The target is a bacterial NIL domain-containing protein.

Target sequence: MAKRRVMLTYRPEISSEPIIYTLGQQFKLTTNIHRADATESKGWIELELEGAEKDIEAGIVWAISKGVRVDPVAEGV

Starting nanobody, numbered sequentially along the chain: EVQLVESGGGVVQPGRSLRLSCAASGFTFSDGGMHWVRQAPGKGLEWIGNIFSDGSTNYNPSLKSLVTISRDDSTNTLYLQMNSLRAEDTAIYYCARLDDGESFRLYWGKGTLVTVSS

In silico complex, binder last:
């Protein structure tokens, strides 16, 4: 089991199709939302992903393929 | 410089099988996972699956019975075997490598087109 904290940044025209829901269901990841905010032009979510390292990588690649920007976040920042 | 080159696409009849290849260079292929992603005409990208450096695989549940991913670290080549192809499998197929250093950088090739048509 591994943990990875990431920042998801998305534009409003990207469907709010449940990115976090899919990460949990398709990739079997525990998702813990630390912070979330949005403006009219973009949204961002600080999220901790927990699961097998290969599942975390797969979820990140999937999210990027949906047009979501994913950045690593140092834990404790 | 990271390069990924997909090949093996073409026109195939429904029900047939096809094996795609991805030649990789510019990085240590054996150190990390490789992914397959596809994009059907007029649709968004769909993640197919990955294969980790130890050979373990993870698949999109909707495609799990139709695809098999393998790798050959001695030739720096990633493979996608697709079986029982259907018209809905028509897409551009890309291989991808995630660089997970200081930032997540996703590298992909130009893709190879698969058309499933009778």
């Amino acid at each position: 089991m591994a943990k990875r904290r990431v920042m998801l940044t998305y534009r409003p025209e990207i469907s709010s199709e449940p990115i976090i829901y899919t990460l949990g269901q398709q990739f079997k990841l525990t998702t813990n939302i630390h912070r979330a905010d949005a403006t009219e032009s973009k949204g961002w979510i600080e999220l901790e992903l927990e699961g097998a390292e290969k599942d975390i990588e797969a979820g990140i690649v999937w999210a990027i393929s949906k047009g979501v920007r994913v950045d690593p976040v140092a834990e404790g920042v | 410089e990271v390069q990924l080159v997909e090949s093996g696409g073409g026109v195939v009849q429904p029900g047939r099988s096809l094996r795609l290849s991805c030649a990789a260079s510019g990085f240590t292929f054996s150190d990390g996972g490789m992914h397959w992603v596809r994009q059907a005409p007029g649709k968004g990208l769909e993640w197919i699956g990955n294969i980790f450096s130890d050979g373990s695989t993870n698949y999109n549940p909707s495609l799990k019975s139709l695809v098999t991913i393998s790798r050959d670290d001695s030739t720096n080549t990633l493979y996608l075997q697709m079986n029982s192809l259907r018209a809905e499998d028509t897409a551009i197929y890309y291989c991808a490598r995630l660089d997970d250093g200081e930032s997540f950088r996703l590298y992909w090739g130009k893709g190879t087109l698969v058309t499933v048509s009778s």

All structures and binding changes described here are computational predictions, not lab measurements.

## Candidate 1: F52L/T57A/E102N

The triple replacement F52L/T57A/E102N is predicted to weaken binding. In the starting nanobody's CDR2 loop, F52 rests against E53, K54 and E57 on a target helix, while T57 hydrogen bonds to the target's K54 through its backbone. E102, in CDR3, only grazes the target's P72.

The candidate cannot be placed reliably on the target, so its contacts are unknown. Alanine can still make a backbone bond, which makes the lost aromatic ring at 52 a plausible but unproven cause. The starting design remains the baseline.

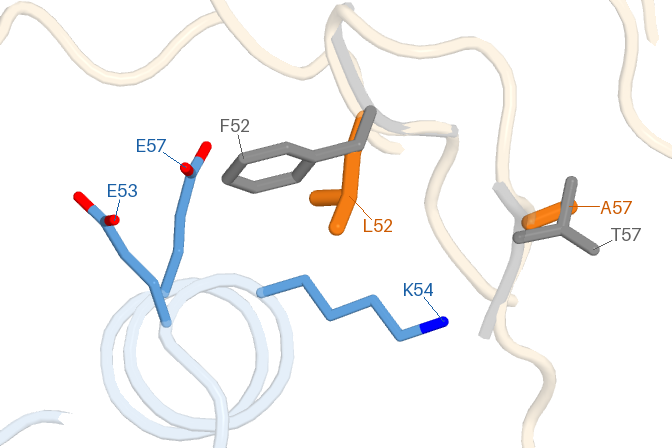
F52L and T57A, laid onto the earlier pose near target E53, K54 and E57, with old side chains in gray, new ones in orange and target residues in blue. Here and below, any dashes link polar atoms that lie close in one sampled model; a bond that most other predictions lack is treated as absent in the text.

## Candidate 2: L106F

With L106F, the modelled interface deteriorates. This CDR3 leucine sits against V61 and I64, two hydrophobic residues on the target helix. Phenylalanine is also hydrophobic, yet it leaves the nanobody without a convincing binding position, perhaps because a larger, rigid ring fits this patch poorly. The baseline keeps L106.

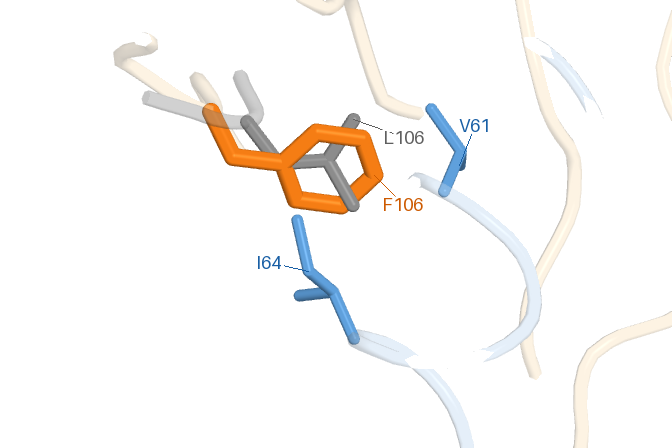
L106F beside target V61 and I64.

## Candidate 3: F104Y

F104Y is expected to enhance affinity. At this CDR3 position, both rings touch the same largely hydrophobic set of target residues: V6, I60, V70, D71 and P72. Elsewhere, the backbone of the nanobody's G33 gains a hydrogen bond to the target's E57, and framework residue L45 loses contact with the target's S65.

The added hydroxyl has no evident bonding partner, so the benefit may come from a small shift in how the nanobody sits. Y104 joins the baseline.

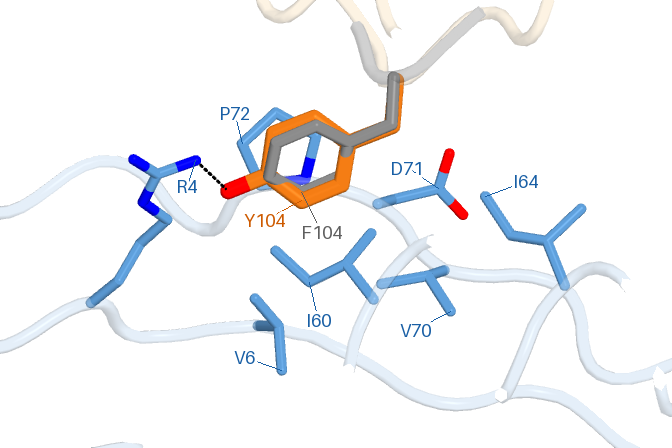
F104Y among target R4, V6, I60, I64, V70, D71 and P72.

## Candidate 4: N50D/L98D/Y104G

N50D/L98D/Y104G is predicted to weaken binding sharply. In the baseline, N50 in CDR2 touches the target's A58, L98 in CDR3 covers the target's I60 and V61, and Y104 spans the neighboring patch.

No dependable complex emerges for the candidate. It puts negative charges where the nanobody meets nonpolar side chains, which is usually costly because charged groups must give up water, and it removes a whole ring as well. Any of these could be responsible, and none is kept.

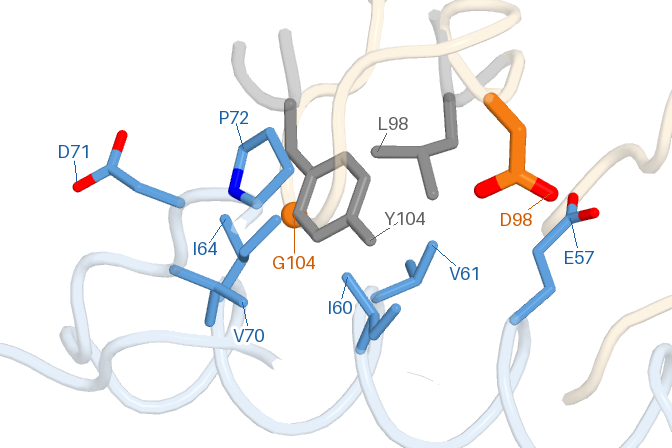
Y104G and L98D, laid onto the earlier pose near target E57, I60, V61, I64 and V70 to P72.

## Candidate 5: F52W

The modelled interface improves with F52W. Tryptophan meets the same target residues as phenylalanine, E53, K54 and E57. Although charged at their tips, these side chains have hydrocarbon stems that a broader ring may cover more effectively.

The nanobody's L45 regains its contact with the target's S65. Around the target's E57, the nanobody gains a contact from L98 and loses the bond from G33, while its D100 now brings a like charge close. Despite that possible repulsion, W52 enters the baseline.

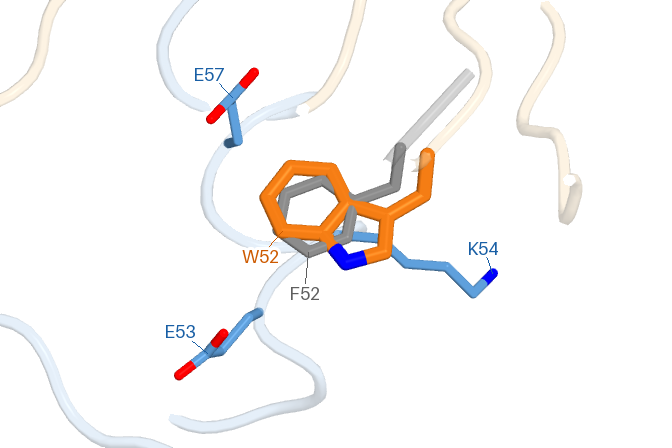
F52W against target E53, K54 and E57.

## Candidate 6: S56D

S56D is expected to reduce affinity. The CDR2 serine touches the target's K54, and aspartate keeps that contact while adding a salt bridge, so the contacts alone do not explain the result. One possibility is that the ion pair fails to repay the cost of another negative charge near an acidic helix. The baseline retains S56.

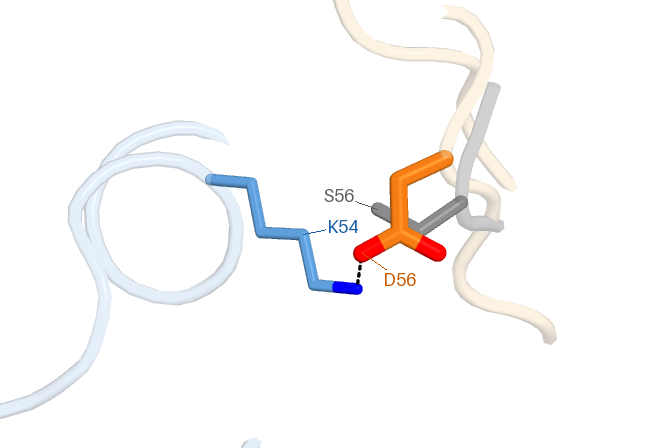
S56D next to target K54.

## Candidate 7: W52I/Y104M

Under W52I/Y104M, the modelled interface deteriorates badly. Isoleucine at 52 reaches only the target's K54, giving up E53 and E57. Methionine at 104 preserves most of the tyrosine's contacts, trading the target's D71 for R4.

The nanobody's D100 no longer crowds the target's E57, but any relief is evidently too small. Reduced coverage of the helix is a likely cause, although both aromatic rings disappear together and their effects cannot be separated. The baseline is unchanged.

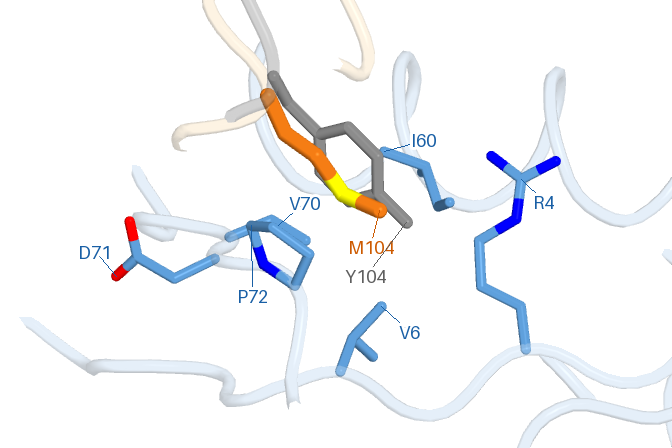
Y104M among target R4, V6, I60, V70, D71 and P72.

## Candidate 8: W52R

A large drop in affinity is expected from W52R. Arginine could in principle pair with the target's E53 or E57, but the tryptophan it replaces also lies against the positively charged K54. The candidate has no trustworthy bound arrangement to inspect. The result suggests that a broad aromatic face matters more here than charge pairing, and W52 stays.

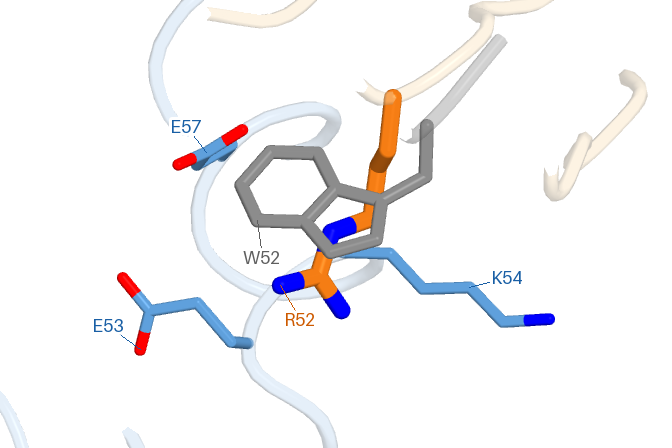
W52R near target E53, K54 and E57.

## Candidate 9: L98G/G101A/Y104D

Together, the CDR3 replacements L98G/G101A/Y104D are predicted to weaken binding greatly. Glycine at 98 removes the side chain that covers the target's E57, I60 and V61, while aspartate at 104 offers a charge to a mostly hydrophobic patch. G101 only brushes the target's P72 to begin with.

The new complex is too uncertain to interpret, but the loss of hydrophobic cover around the target's I60 is a reasonable explanation. The baseline stands.

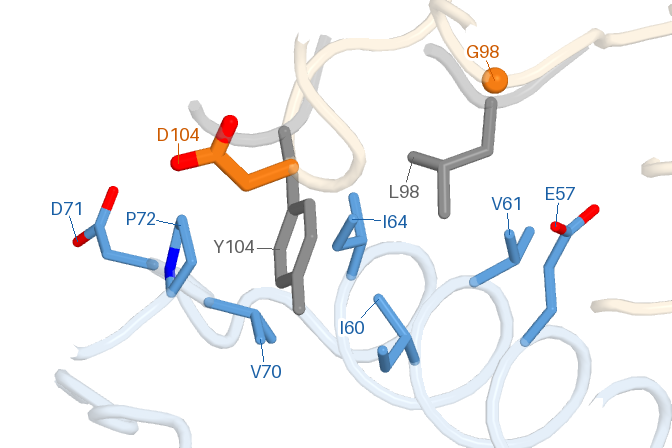
Y104D and L98G, laid onto the earlier pose near target E57, I60, V61, I64 and V70 to P72.

## Candidate 10: H35F/G101F/L106W

H35F/G101F/L106W is expected to reduce affinity severely. H35, in CDR1, hydrogen bonds to the target's E57 and touches its V61, and phenylalanine's side chain cannot make that bond. The other replacements add bulk near the target's P72 and at its V61 and I64 patch.

The nanobody finds no well-defined position. Both the missing bond and crowding at 106 are plausible causes, the latter echoing L106F. All three replacements are dropped.

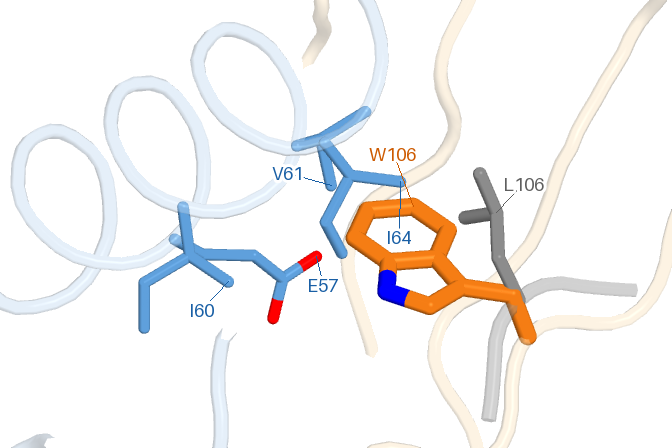
L106W, laid onto the earlier pose near target E57, I60, V61 and I64.

## Candidate 11: S53Y/D100Y

S53Y/D100Y is predicted to strengthen binding. In CDR3, D100 forms a salt bridge with the target's R4 but sits close to its negatively charged E57. Tyrosine lies against both and hydrogen bonds to E57. In CDR2, position 53 goes from no consistent contact to a glancing one with the target's E53.

New hydrogen bonds also link the nanobody's N58 to target K54, its S103 to target D71, and its Y104 backbone to that of target V70, though Y104 loses contact with D71. Exchanging repulsion for aromatic contact at 100 seems a likely contributor, but the pair is tested together. Both enter the baseline.

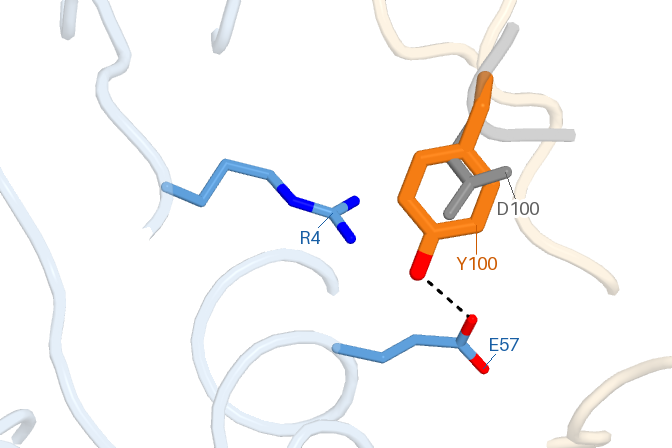
D100Y beside target R4 and E57.

## Candidate 12: H35Y

The modelled interface deteriorates markedly with H35Y. Tyrosine keeps the histidine's hydrogen bond to the target's E57 and its contact with V61, and also reaches A58. However, the nanobody's framework W47 loses the target's A58 and V61 and picks up Q26, while its N50 loses a bond to the backbone of target K54.

The longer side chain may be displacing useful neighbors, a cost that new hydrogen bonds from the nanobody's G33 and S56 apparently cannot offset. The baseline keeps H35.

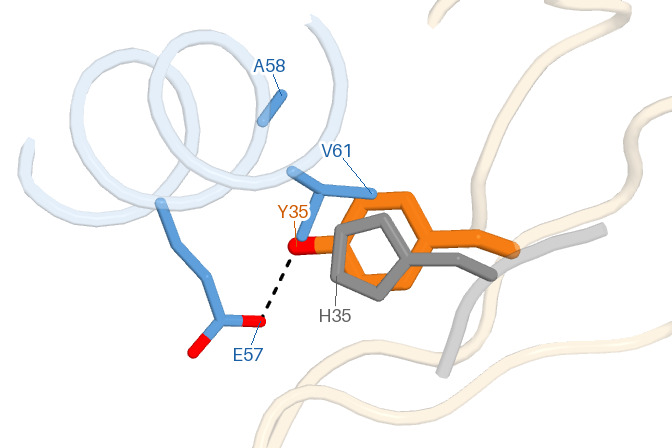
H35Y against target E57, A58 and V61.

## Candidate 13: E102D

E102D leaves predicted binding essentially unchanged. Either acidic side chain at this CDR3 position only skims the target's D71 and P72, so shortening it while keeping the charge probably disturbs little. E102 remains in the baseline.

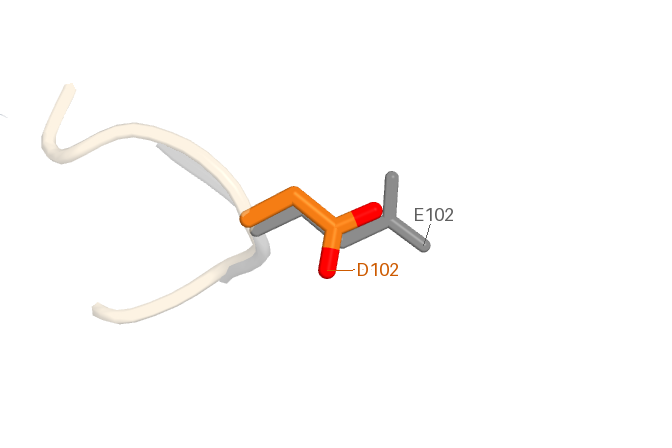
E102D, with no target residue close enough to be drawn.

## Candidate 14: H35N/L98Y/G101W

Affinity is expected to rise with H35N/L98Y/G101W. The compact N35 preserves the hydrogen bond to the target's E57 and the contact with V61. Y98 covers the target's E57, I60 and V61 as leucine does, but with a larger surface. W101 reaches the target's E53, whereas glycine only brushes P72.

The nanobody's N50 gains a hydrogen bond to target E57 and a contact with A58, and its Y100 trades the E57 bond for a backbone bond to target R4. The recently gained bonds from N58 and S103 disappear. Fuller coverage of the helix may explain the gain, though no single replacement can be credited. All three join the baseline.

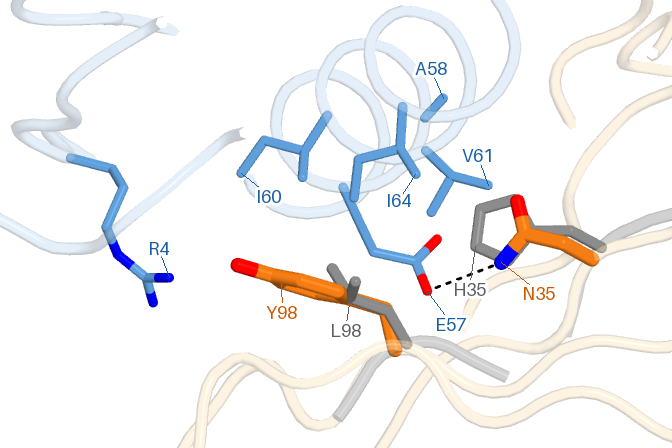
L98Y and H35N among target R4, E57, A58, I60, V61 and I64.

## Candidate 15: L106W

On its own, L106W is predicted to weaken binding substantially. The baseline leucine still lies against the target's V61 and I64, and with tryptophan no credible complex is obtained. Taken with L106F, this suggests that the site suits a modest aliphatic side chain and has little room for a ring. L106 stays.

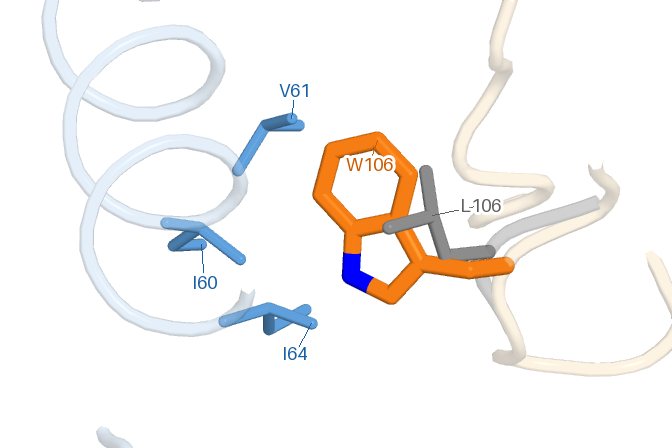
L106W, laid onto the earlier pose near target I60, V61 and I64.

## Candidate 16: W52K/Y100F/Y104I

With W52K/Y100F/Y104I, the modelled interface deteriorates steeply. Lysine removes the ring covering the target's E53, K54 and E57. Phenylalanine takes the hydroxyl from Y100, which lies among the target's R4, E53, I56 and E57, and isoleucine replaces the Y104 ring beside the target's R4 and P72.

The new contacts cannot be established. The resemblance to W52R makes lysine a suspect, without clearing the other two replacements. The baseline holds.

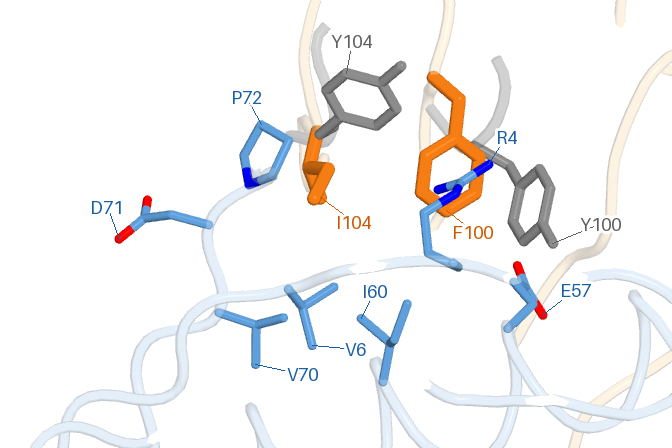
Y100F and Y104I, laid onto the earlier pose near target R4, V6, E57, I60 and V70 to P72.

## Candidate 17: Y98L/Y100D/W101G

Y98L/Y100D/W101G, which restores three starting residues in CDR3, is expected to reduce affinity. L98 touches the same target residues as tyrosine. D100 recovers its salt bridge with the target's R4 but gives up the backbone bond to it and the contacts with E53, I56 and E57. G101 loses the target's E53.

The nanobody's Y104 regains the target's V6, I60 and V70, apparently without making up the difference. This supports the value of the three aromatic residues as a group, and the baseline keeps them.

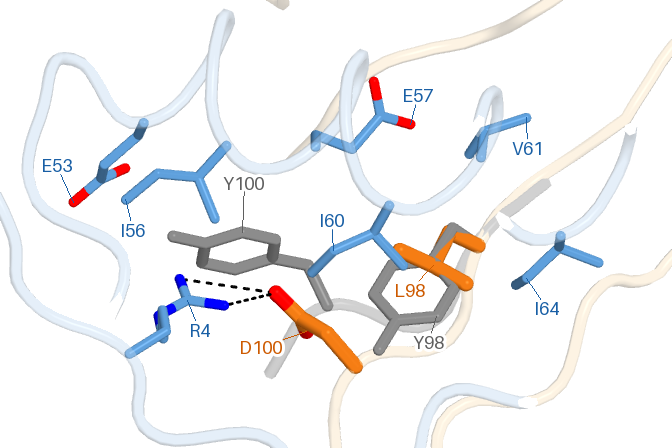
Y98L and Y100D among target R4, E53, I56, E57, I60, V61 and I64.

## What this target wants

The best design is candidate 14, which carries H35N/F52W/S53Y/L98Y/D100Y/G101W/F104Y and is predicted to bind far more strongly than the starting nanobody.

Final sequence: EVQLVESGGGVVQPGRSLRLSCAASGFTFSDGGMNWVRQAPGKGLEWIGNIWYDGSTNYNPSLKSLVTISRDDSTNTLYLQMNSLRAEDTAIYYCARYDYWESYRLYWGKGTLVTVSS

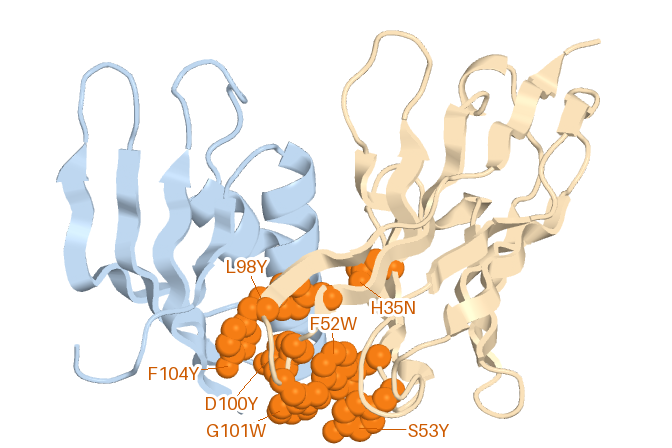
The final complex, with the target in pale blue, the nanobody in pale orange and side chains that differ from the start as orange spheres.

The predictions favor broad aromatic coverage of the target helix running from E53 to S65, including its charged end. On the nanobody, tryptophan at 52 and tyrosine at 104 each have support from a single replacement, with Y104 ending up beside the target's R4 and P72. Y98, Y100 and W101 are supported as a group.

Other nanobody positions appear to need smaller side chains. Position 35 favors a compact hydrogen bond donor for the target's E57, such as asparagine or histidine, and 106 favors leucine against the target's V61 and I64. The unchanged N50 and N58 add hydrogen bonds to the helix, while framework W47 covers the target's F27, A58, V61 and W62.

The predictions argue against tyrosine at 35, aromatic rings at 106, and positive or smaller aliphatic side chains at 52. Combinations that put glycine or aspartate at 98 and 104 also fare poorly. Even a new salt bridge can accompany weaker predicted binding, as at 56, so close-fitting surfaces and neutral hydrogen bond donors look like a better guide here than matching charges.